Student: How does a binder grip a site where greasy side chains lie among charged and polar ones? It has to cover leucine, isoleucine and phenylalanine without stranding the neighbouring aspartates. The target is ATP synthase subunit delta from Lactobacillus johnsonii, and the binder is a nanobody.

Target sequence: MALSREEIASRYSKALFAYAQDANSLDAVHEDMNVLLQVAKENPDMLRLLSDPIIRKNQKEEFLSSFSDKFSSETKNFLDFLLEYRRFESLTAIIEAFNTLYDEYKNIASGTAVSAIKLNEDELSRISQAYAKKYGFKELILTNKVDPSILGGIILKVGDRIIDGSIRTRLQQIREQLIENR

Starting nanobody: DVQLVESGGGLVQAGGSLRLSCAASGFTSSSYYMYWGRQAPGKGREWVSGIFAQTGFTAYASSVKGRFTISRDNAKNTLYLQMNNLKPEDTALYYCAKTDWSSSGTSYYWGQGTQVTVSS

The predicted pose of the binder on its target:
Amino acid sequence: MALSREEIASRYSKALFAYAQDANSLDAVHEDMNVLLQVAKENPDMLRLLSDPIIRKNQKEEFLSSFSDKFSSETKNFLDFLLEYRRFESLTAIIEAFNTLYDEYKNIASGTAVSAIKLNEDELSRISQAYAKKYGFKELILTNKVDPSILGGIILKVGDRIIDGSIRTRLQQIREQLIENR
Amino acid sequence: DVQLVESGGGLVQAGGSLRLSCAASGFTSSSYYMYWGRQAPGKGREWVSGIFAQTGFTAYASSVKGRFTISRDNAKNTLYLQMNNLKPEDTALYYCAKTDWSSSGTSYYWGQGTQVTVSS
């Protein structure tokens, strides 16, 4: 029975993580993986080319080297393994799974800050630092999403946790209390 | 059917320039990859440069990077290879090729090639 996309991503990302950890190259491999992820997202036909069984392996190797020359040796070796086992169609999923392992290892969280008006970088940095300190993370990486319907305040979404400090929600709670008390 | 016809080859002295053309006919897919390869006498085929139709992303073999430029003219349906600072090692039969992705599968096309000879 063929492995699912999730099973392939889990197995290959764990292997890459262990390999990079043993070589003391996790940070370098993580940087390389993010470059690859961006290239793959911008050029989906590239994965078709690299996965094609008719196209010769040495052509694929030269093609990869054209933009991977500055990657760590661990990343280059991993790309060779993906060519050999024809797993390049899974590259995006493998990288995403590796990045999850990396973030867990580094104690880094990611989330979204929803606000009525756009937050500047200083405001986002302060929210990130306060959250990371309160919940024991080394770092929180925030993306700002603007939603004027919350009226004010901030809704912070980190993993499965939602911290709703919006004015919209506070007004709804007060309205519900007034209806219940009467 | 798809046809690829190369032209622009010839004899040139080292340090010179040539521009190869690959006229393509019968293209209907928006999802394809075109490339130049070359084959020197007594040697295997070598990939030189490629371009993706959708994004225009280009890539080059290390032996030609900085000297060769691949480009495409969509209106003329023609692929080009501008070759500058030519070296005797660049002497080869140059061919263009196309890999075409559609709902019915992947198709592969090759031209017959054009000879490039670089004298020292």

Tutor: The starting design uses aromatic rings with hydrogen bonds around them. Its Phe52 and Trp101 cover the helical stretch around target Leu49, its Trp47 and Phe57 meet target Phe63, and its Tyr108 reaches the loop carrying target Asp52. Numbering is sequential along each chain, with no antibody scheme. All structures and binding effects here are computed, and none is measured. Each mutant is built on the template, the best design so far.

Student: What does Y108I do?

Tutor: Predicted affinity falls sharply. Binder Tyr108, in CDR3, hydrogen-bonds to target Asp52 and rests against it and Ile54. With isoleucine, the model cannot place the nanobody reliably. The likely cost is losing the ring and the polar partner for that carboxylate.

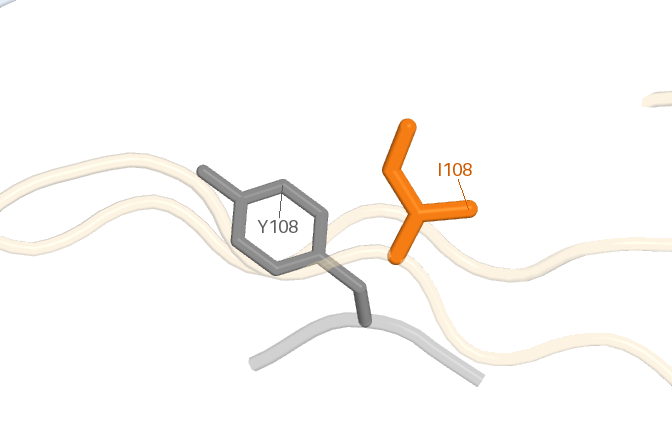
Y108I, with the old binder overlaid on the new pose, the old side chain gray and the new orange; target residues, blue in close-ups, are too distant to appear. Dashes in these pictures mark polar contacts in a single prediction; the text goes by what most predictions agree on, which may be fewer bonds.

Student: And F52V with W101K?

Tutor: That mutant is far less likely to bind, by the model. Phe52 in CDR2 covers target Asp45, Met46, Leu49 and Phe63, while Trp101 in CDR3 lies against target Asp45, Arg48 and Leu49. No dependable complex emerges without them. Both edits remove broad packing surfaces, so neither can be blamed alone.

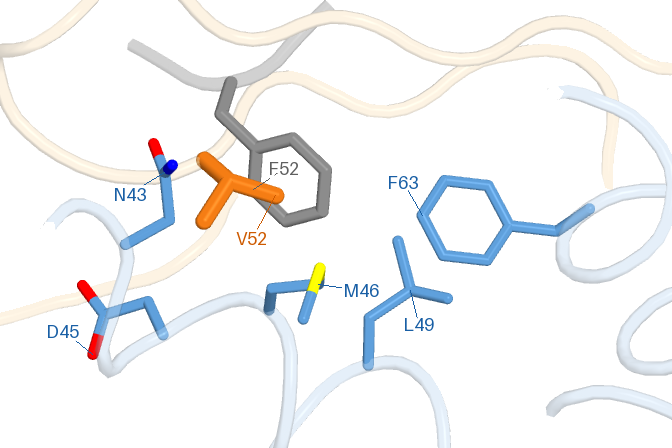
F52V beside target Asn43, Asp45, Met46, Leu49 and Phe63.

Student: What about F57L with Y108D?

Tutor: There is a large fall in predicted affinity, and the binding mode becomes uncertain. Phe57 in CDR2 gives up a ring that touches target Asn43 and Phe63. Binder Asp108 may also repel target Asp52, the tyrosine's hydrogen-bond partner, but the effects are not separated.

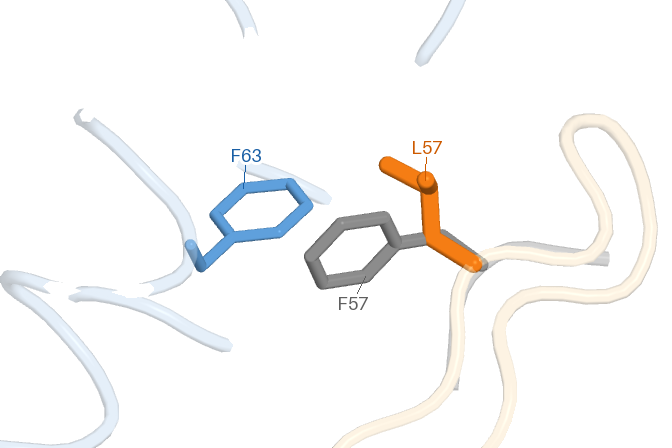
F57L near target Phe63, with the old binder overlaid on the new pose.

Student: How does Q54N fare?

Tutor: Predicted affinity falls steeply. Gln54 in CDR2 only grazes target Asp45, yet shortening it by one carbon leaves no trustworthy placement. The contacts do not explain this.

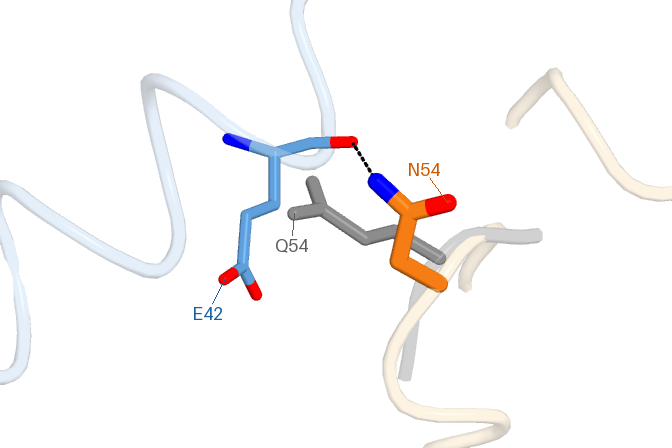
Q54N near target Glu42, with the old binder overlaid on the new pose.

Student: What happens with S31H?

Tutor: Predicted affinity rises, and this mutant becomes the template. Ser31 in CDR1 hydrogen-bonds to target Asp45 and Arg48. Histidine drops the Arg48 bond but keeps the one to Asp45 and packs against that residue. A polar ring may suit the aspartate by bonding to it while covering more surface.

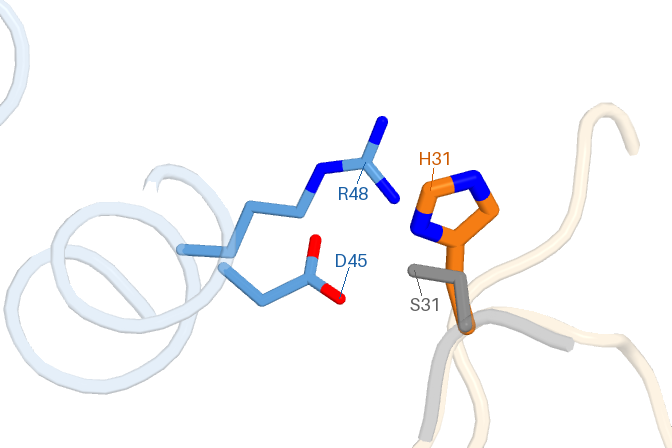
S31H with target Asp45 and Arg48.

Student: And Q54N together with T99I?

Tutor: By the model, the pair is more likely to bind, and both edits join the template. Binder Asn54 only brushes target Asp45, as glutamine does. In CDR3, Thr99 hardly reaches target Asp52 and Ile55, whereas Ile99 settles against Ile55. That hydrophobic contact is a plausible cause, given how Q54N fares alone, but the template has changed too and no mutant isolates T99I.

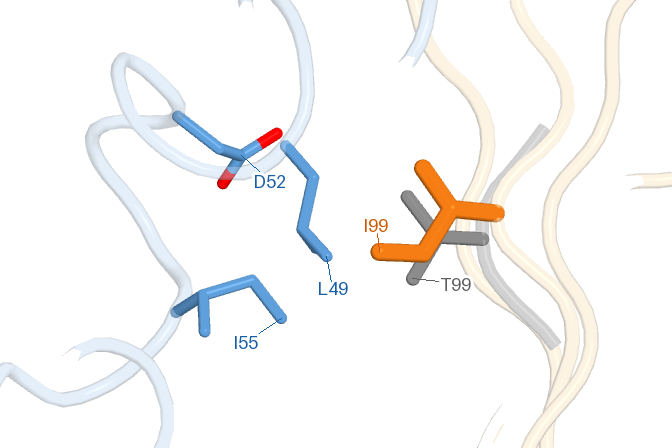
T99I with target Leu49, Asp52 and Ile55.

Student: What comes of A59W?

Tutor: A large drop in predicted affinity. Ala59 in CDR2 sits against target Phe63. Tryptophan keeps that contact, packs against target Glu62 and bonds to its backbone. However, binder Trp47 shifts from target Glu62 and Phe63 to Leu49 and Ile55, and binder Phe57 loses target Val39. The bulk seems to displace useful neighbours.

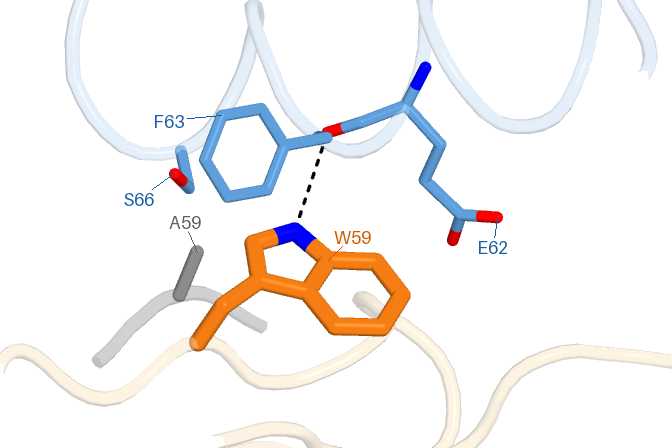
A59W with target Glu62, Phe63 and Ser66.

Student: How about H31V with Y108M?

Tutor: The model finds it much less likely to bind and offers no convincing arrangement. Binder His31 and Tyr108 hydrogen-bond to target Asp45 and Asp52 respectively. Neither nonpolar replacement can serve a carboxylate that way, and either loss could matter.

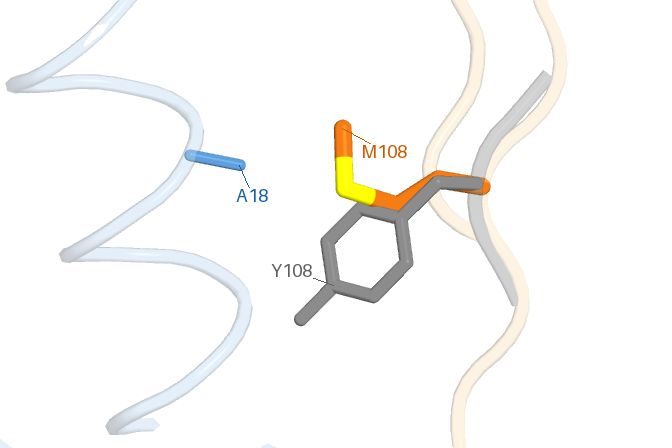
Y108M near target Ala18, with the old binder overlaid on the new pose.

Student: What does F52L do?

Tutor: Predicted affinity is about level, so the template keeps Phe52. Leucine retains target Asp45 and Met46 and adds Asn43, but lets go of Leu49 and Phe63. Binder Tyr33 picks up target Phe63 and binder Tyr35 reaches target Ile55, which may compensate.

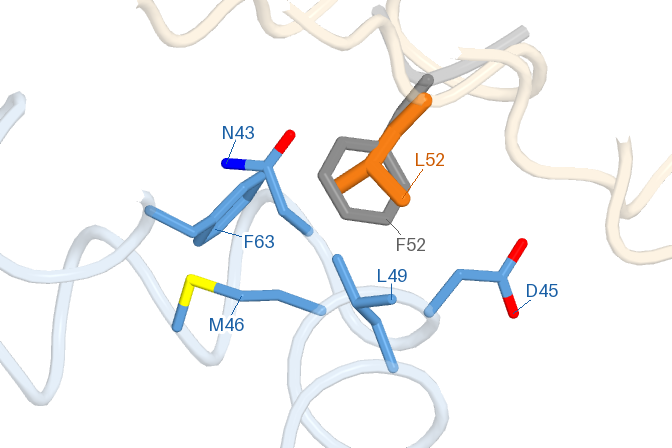
F52L among target Asn43, Asp45, Met46, Leu49 and Phe63.

Student: And Y108H?

Tutor: Predicted affinity rises, and His108 enters the template. Like tyrosine, it hydrogen-bonds to target Asp52, but its packing moves from Asp52 and Ile54 to Ile54 and Ile55. Binder Tyr35 also gains target Ile55, and binder Trp110 gains target Ile54. The smaller ring appears to let this loop nestle closer while preserving the polar link.

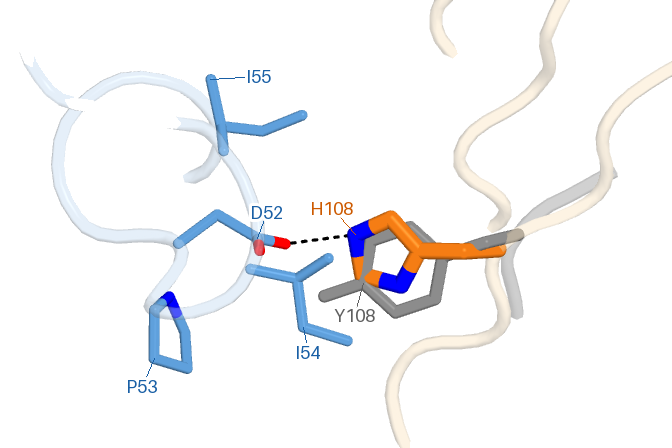
Y108H with target Asp52, Pro53, Ile54 and Ile55.

Student: What about F57L alone?

Tutor: It is about as likely to bind, by the model, and the template stands. Binder Phe57 now touches target Val39, Asn43 and Phe67, while leucine keeps only Asn43. A new backbone hydrogen bond from binder Tyr60 to target Ser66 may offset the lost packing.

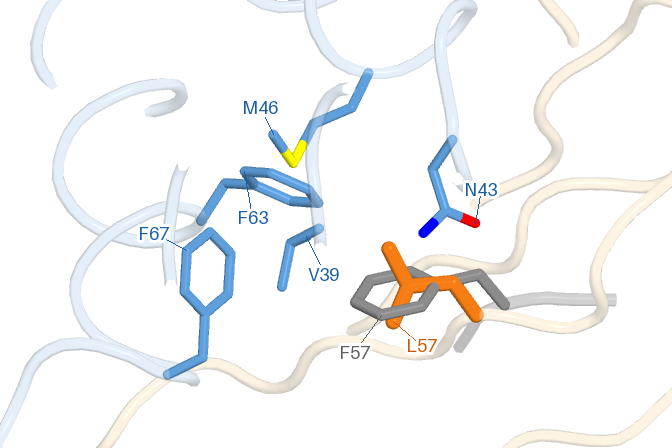
F57L with target Val39, Asn43, Met46, Phe63 and Phe67.

Student: How does H31S with H108L turn out?

Tutor: Predicted affinity falls a long way. Binder Ser31 regains its bonds to target Asp45 and Arg48, while binder Leu108 holds only target Ile54, losing Ile55 and the Asp52 bond. Binder Trp101 bonds to Asp52 instead, apparently without making up the loss. This fits a preference for a polar ring at 108, although undoing S31H may contribute.

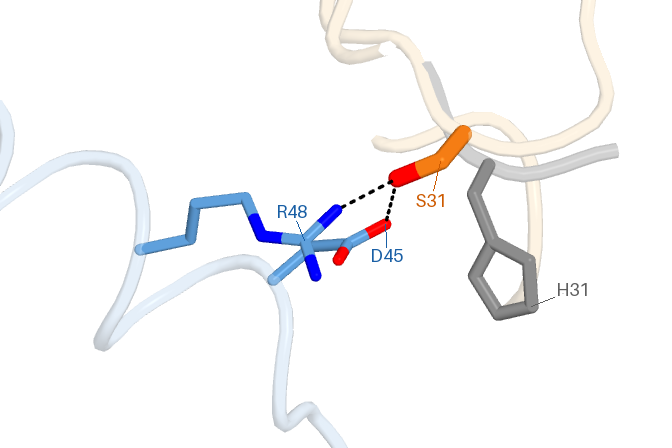
H31S with target Asp45 and Arg48.

Student: And F57L with W101M?

Tutor: This mutant is less likely to bind, by the model. Binder Leu57 keeps target Asn43 and Phe67 but loses Val39, and binder Met101 touches target Asp45, Arg48 and Leu49, just as tryptophan does. Since F57L alone changes little, W101M is the likelier cause. A flexible chain may cover those residues less well than a broad, rigid ring.

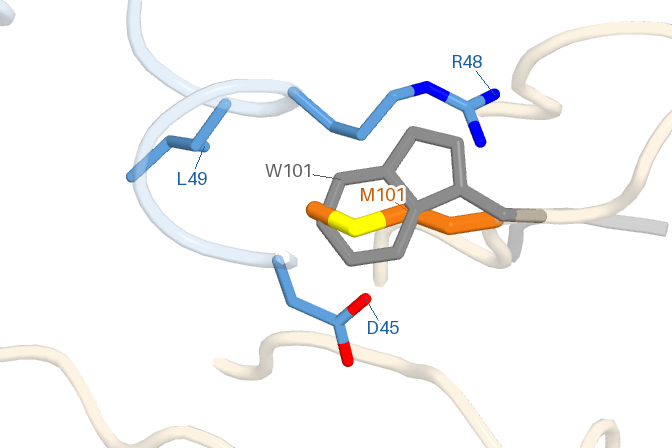
W101M with target Asp45, Arg48 and Leu49.

Student: What happens with A59Y?

Tutor: Predicted affinity probably falls, though this is uncertain. Tyrosine keeps alanine's contact with target Phe63, adds Phe67 and hydrogen-bonds to Asn43. Meanwhile binder Thr55 loses its own bond to Asn43, and binder Tyr35 leaves target Ile55. As with tryptophan here, the new contacts seem to come at the expense of existing ones.

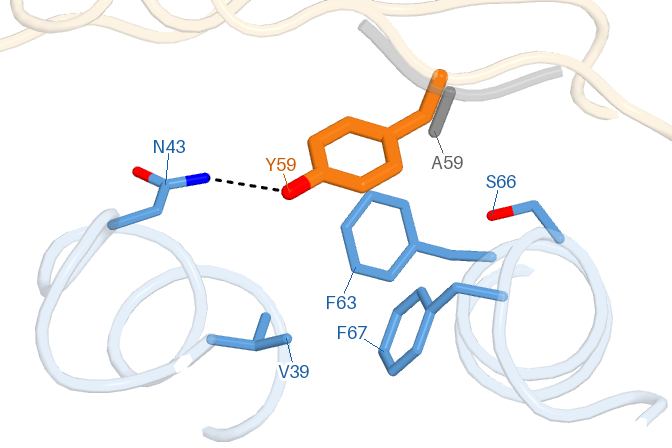
A59Y with target Val39, Asn43, Phe63, Ser66 and Phe67.

Student: What does N54K do?

Tutor: Predicted affinity hardly moves, and the template keeps Asn54. Both side chains merely skim target Asp45. No salt bridge appears, so an opposite charge nearby seems insufficient in itself.

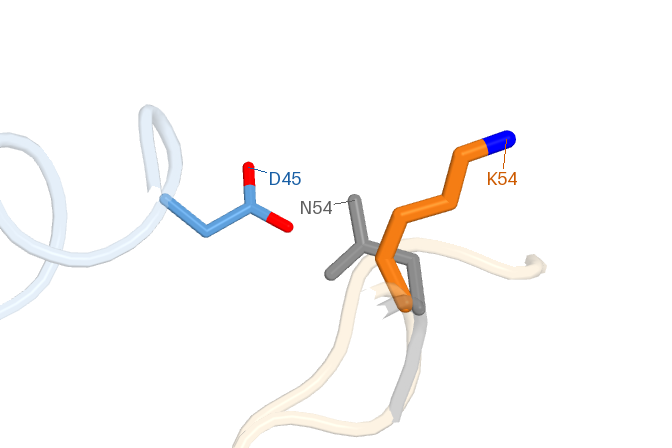
N54K with target Asp45.

Student: And T106K?

Tutor: Binding becomes far less likely, by the model. Thr106 in CDR3 scarcely meets target Asp52, and lysine packs against it without forming a salt bridge. Binder Tyr35 loses target Ile55, and binder Ser62 loses its backbone bond to target Glu62. The long side chain may disturb the fit, though these changes hardly explain so large a fall.

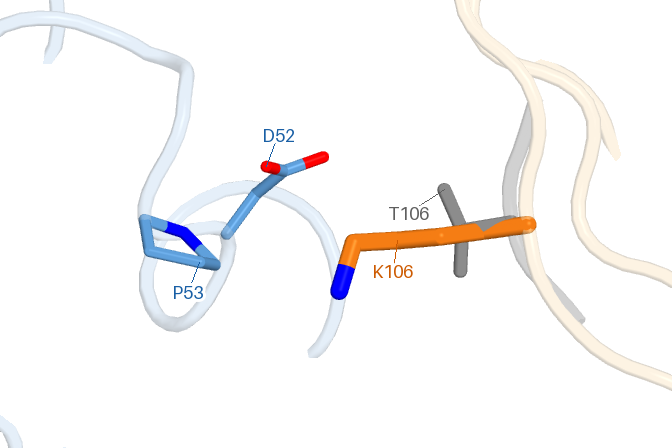
T106K with target Asp52 and Pro53.

Student: How does H31R fare?

Tutor: Predicted affinity falls heavily. Binder His31 hydrogen-bonds to target Asp45, whereas arginine finds no lasting partner. Binder Tyr35, Phe57 and Trp110 also lose target Ile55, Asn43 and Ile54 respectively. Serine and histidine both reach the aspartate, so length and geometry probably matter more than positive charge.

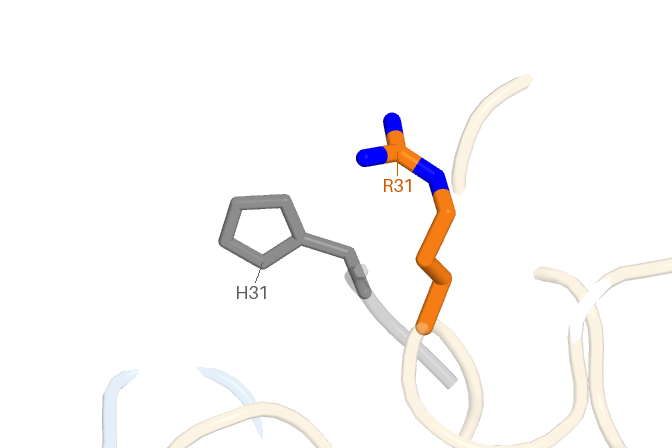
H31R, with the old binder overlaid on the new pose and no target residue near enough to draw.

Student: Which design comes out best overall?

Tutor: The one carrying S31H, Q54N, T99I and Y108H. Its predicted affinity is far above the starting design's, and its interface is modelled with confidence.

Final nanobody: DVQLVESGGGLVQAGGSLRLSCAASGFTSSHYYMYWGRQAPGKGREWVSGIFANTGFTAYASSVKGRFTISRDNAKNTLYLQMNNLKPEDTALYYCAKIDWSSSGTSHYWGQGTQVTVSS

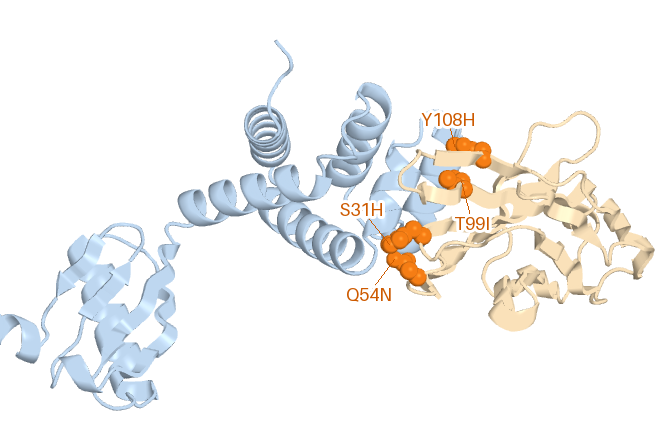
The whole final complex, with the target pale blue, the binder pale orange and the side chains that differ from the start as orange spheres.

Student: So what does this target want from a binder?

Tutor: The predictions favor compact polar rings at the target's aspartates, with binder His31 bonding to Asp45 and binder His108 to Asp52. They also favor hydrophobic cover for target Ile54 and Ile55, supplied by binder Ile99, Tyr35 and Trp110 alongside His108.

Over the target's helices, they favor a broad aromatic at binder 101 and hydrophobic side chains at binder 52 and 57, where leucine at either one does about as well as phenylalanine. Binder 59 is best kept small, apparently leaving framework Trp47 seated on target Gln59, Glu62 and Phe63.

The predictions discourage nonpolar or acidic replacements at binder 108, bulky rings at 59, arginine at 31 and lysine at 106. Positive charge placed near the target's aspartates brings no predicted gain in these mutants, and any new contact needs weighing against those it displaces.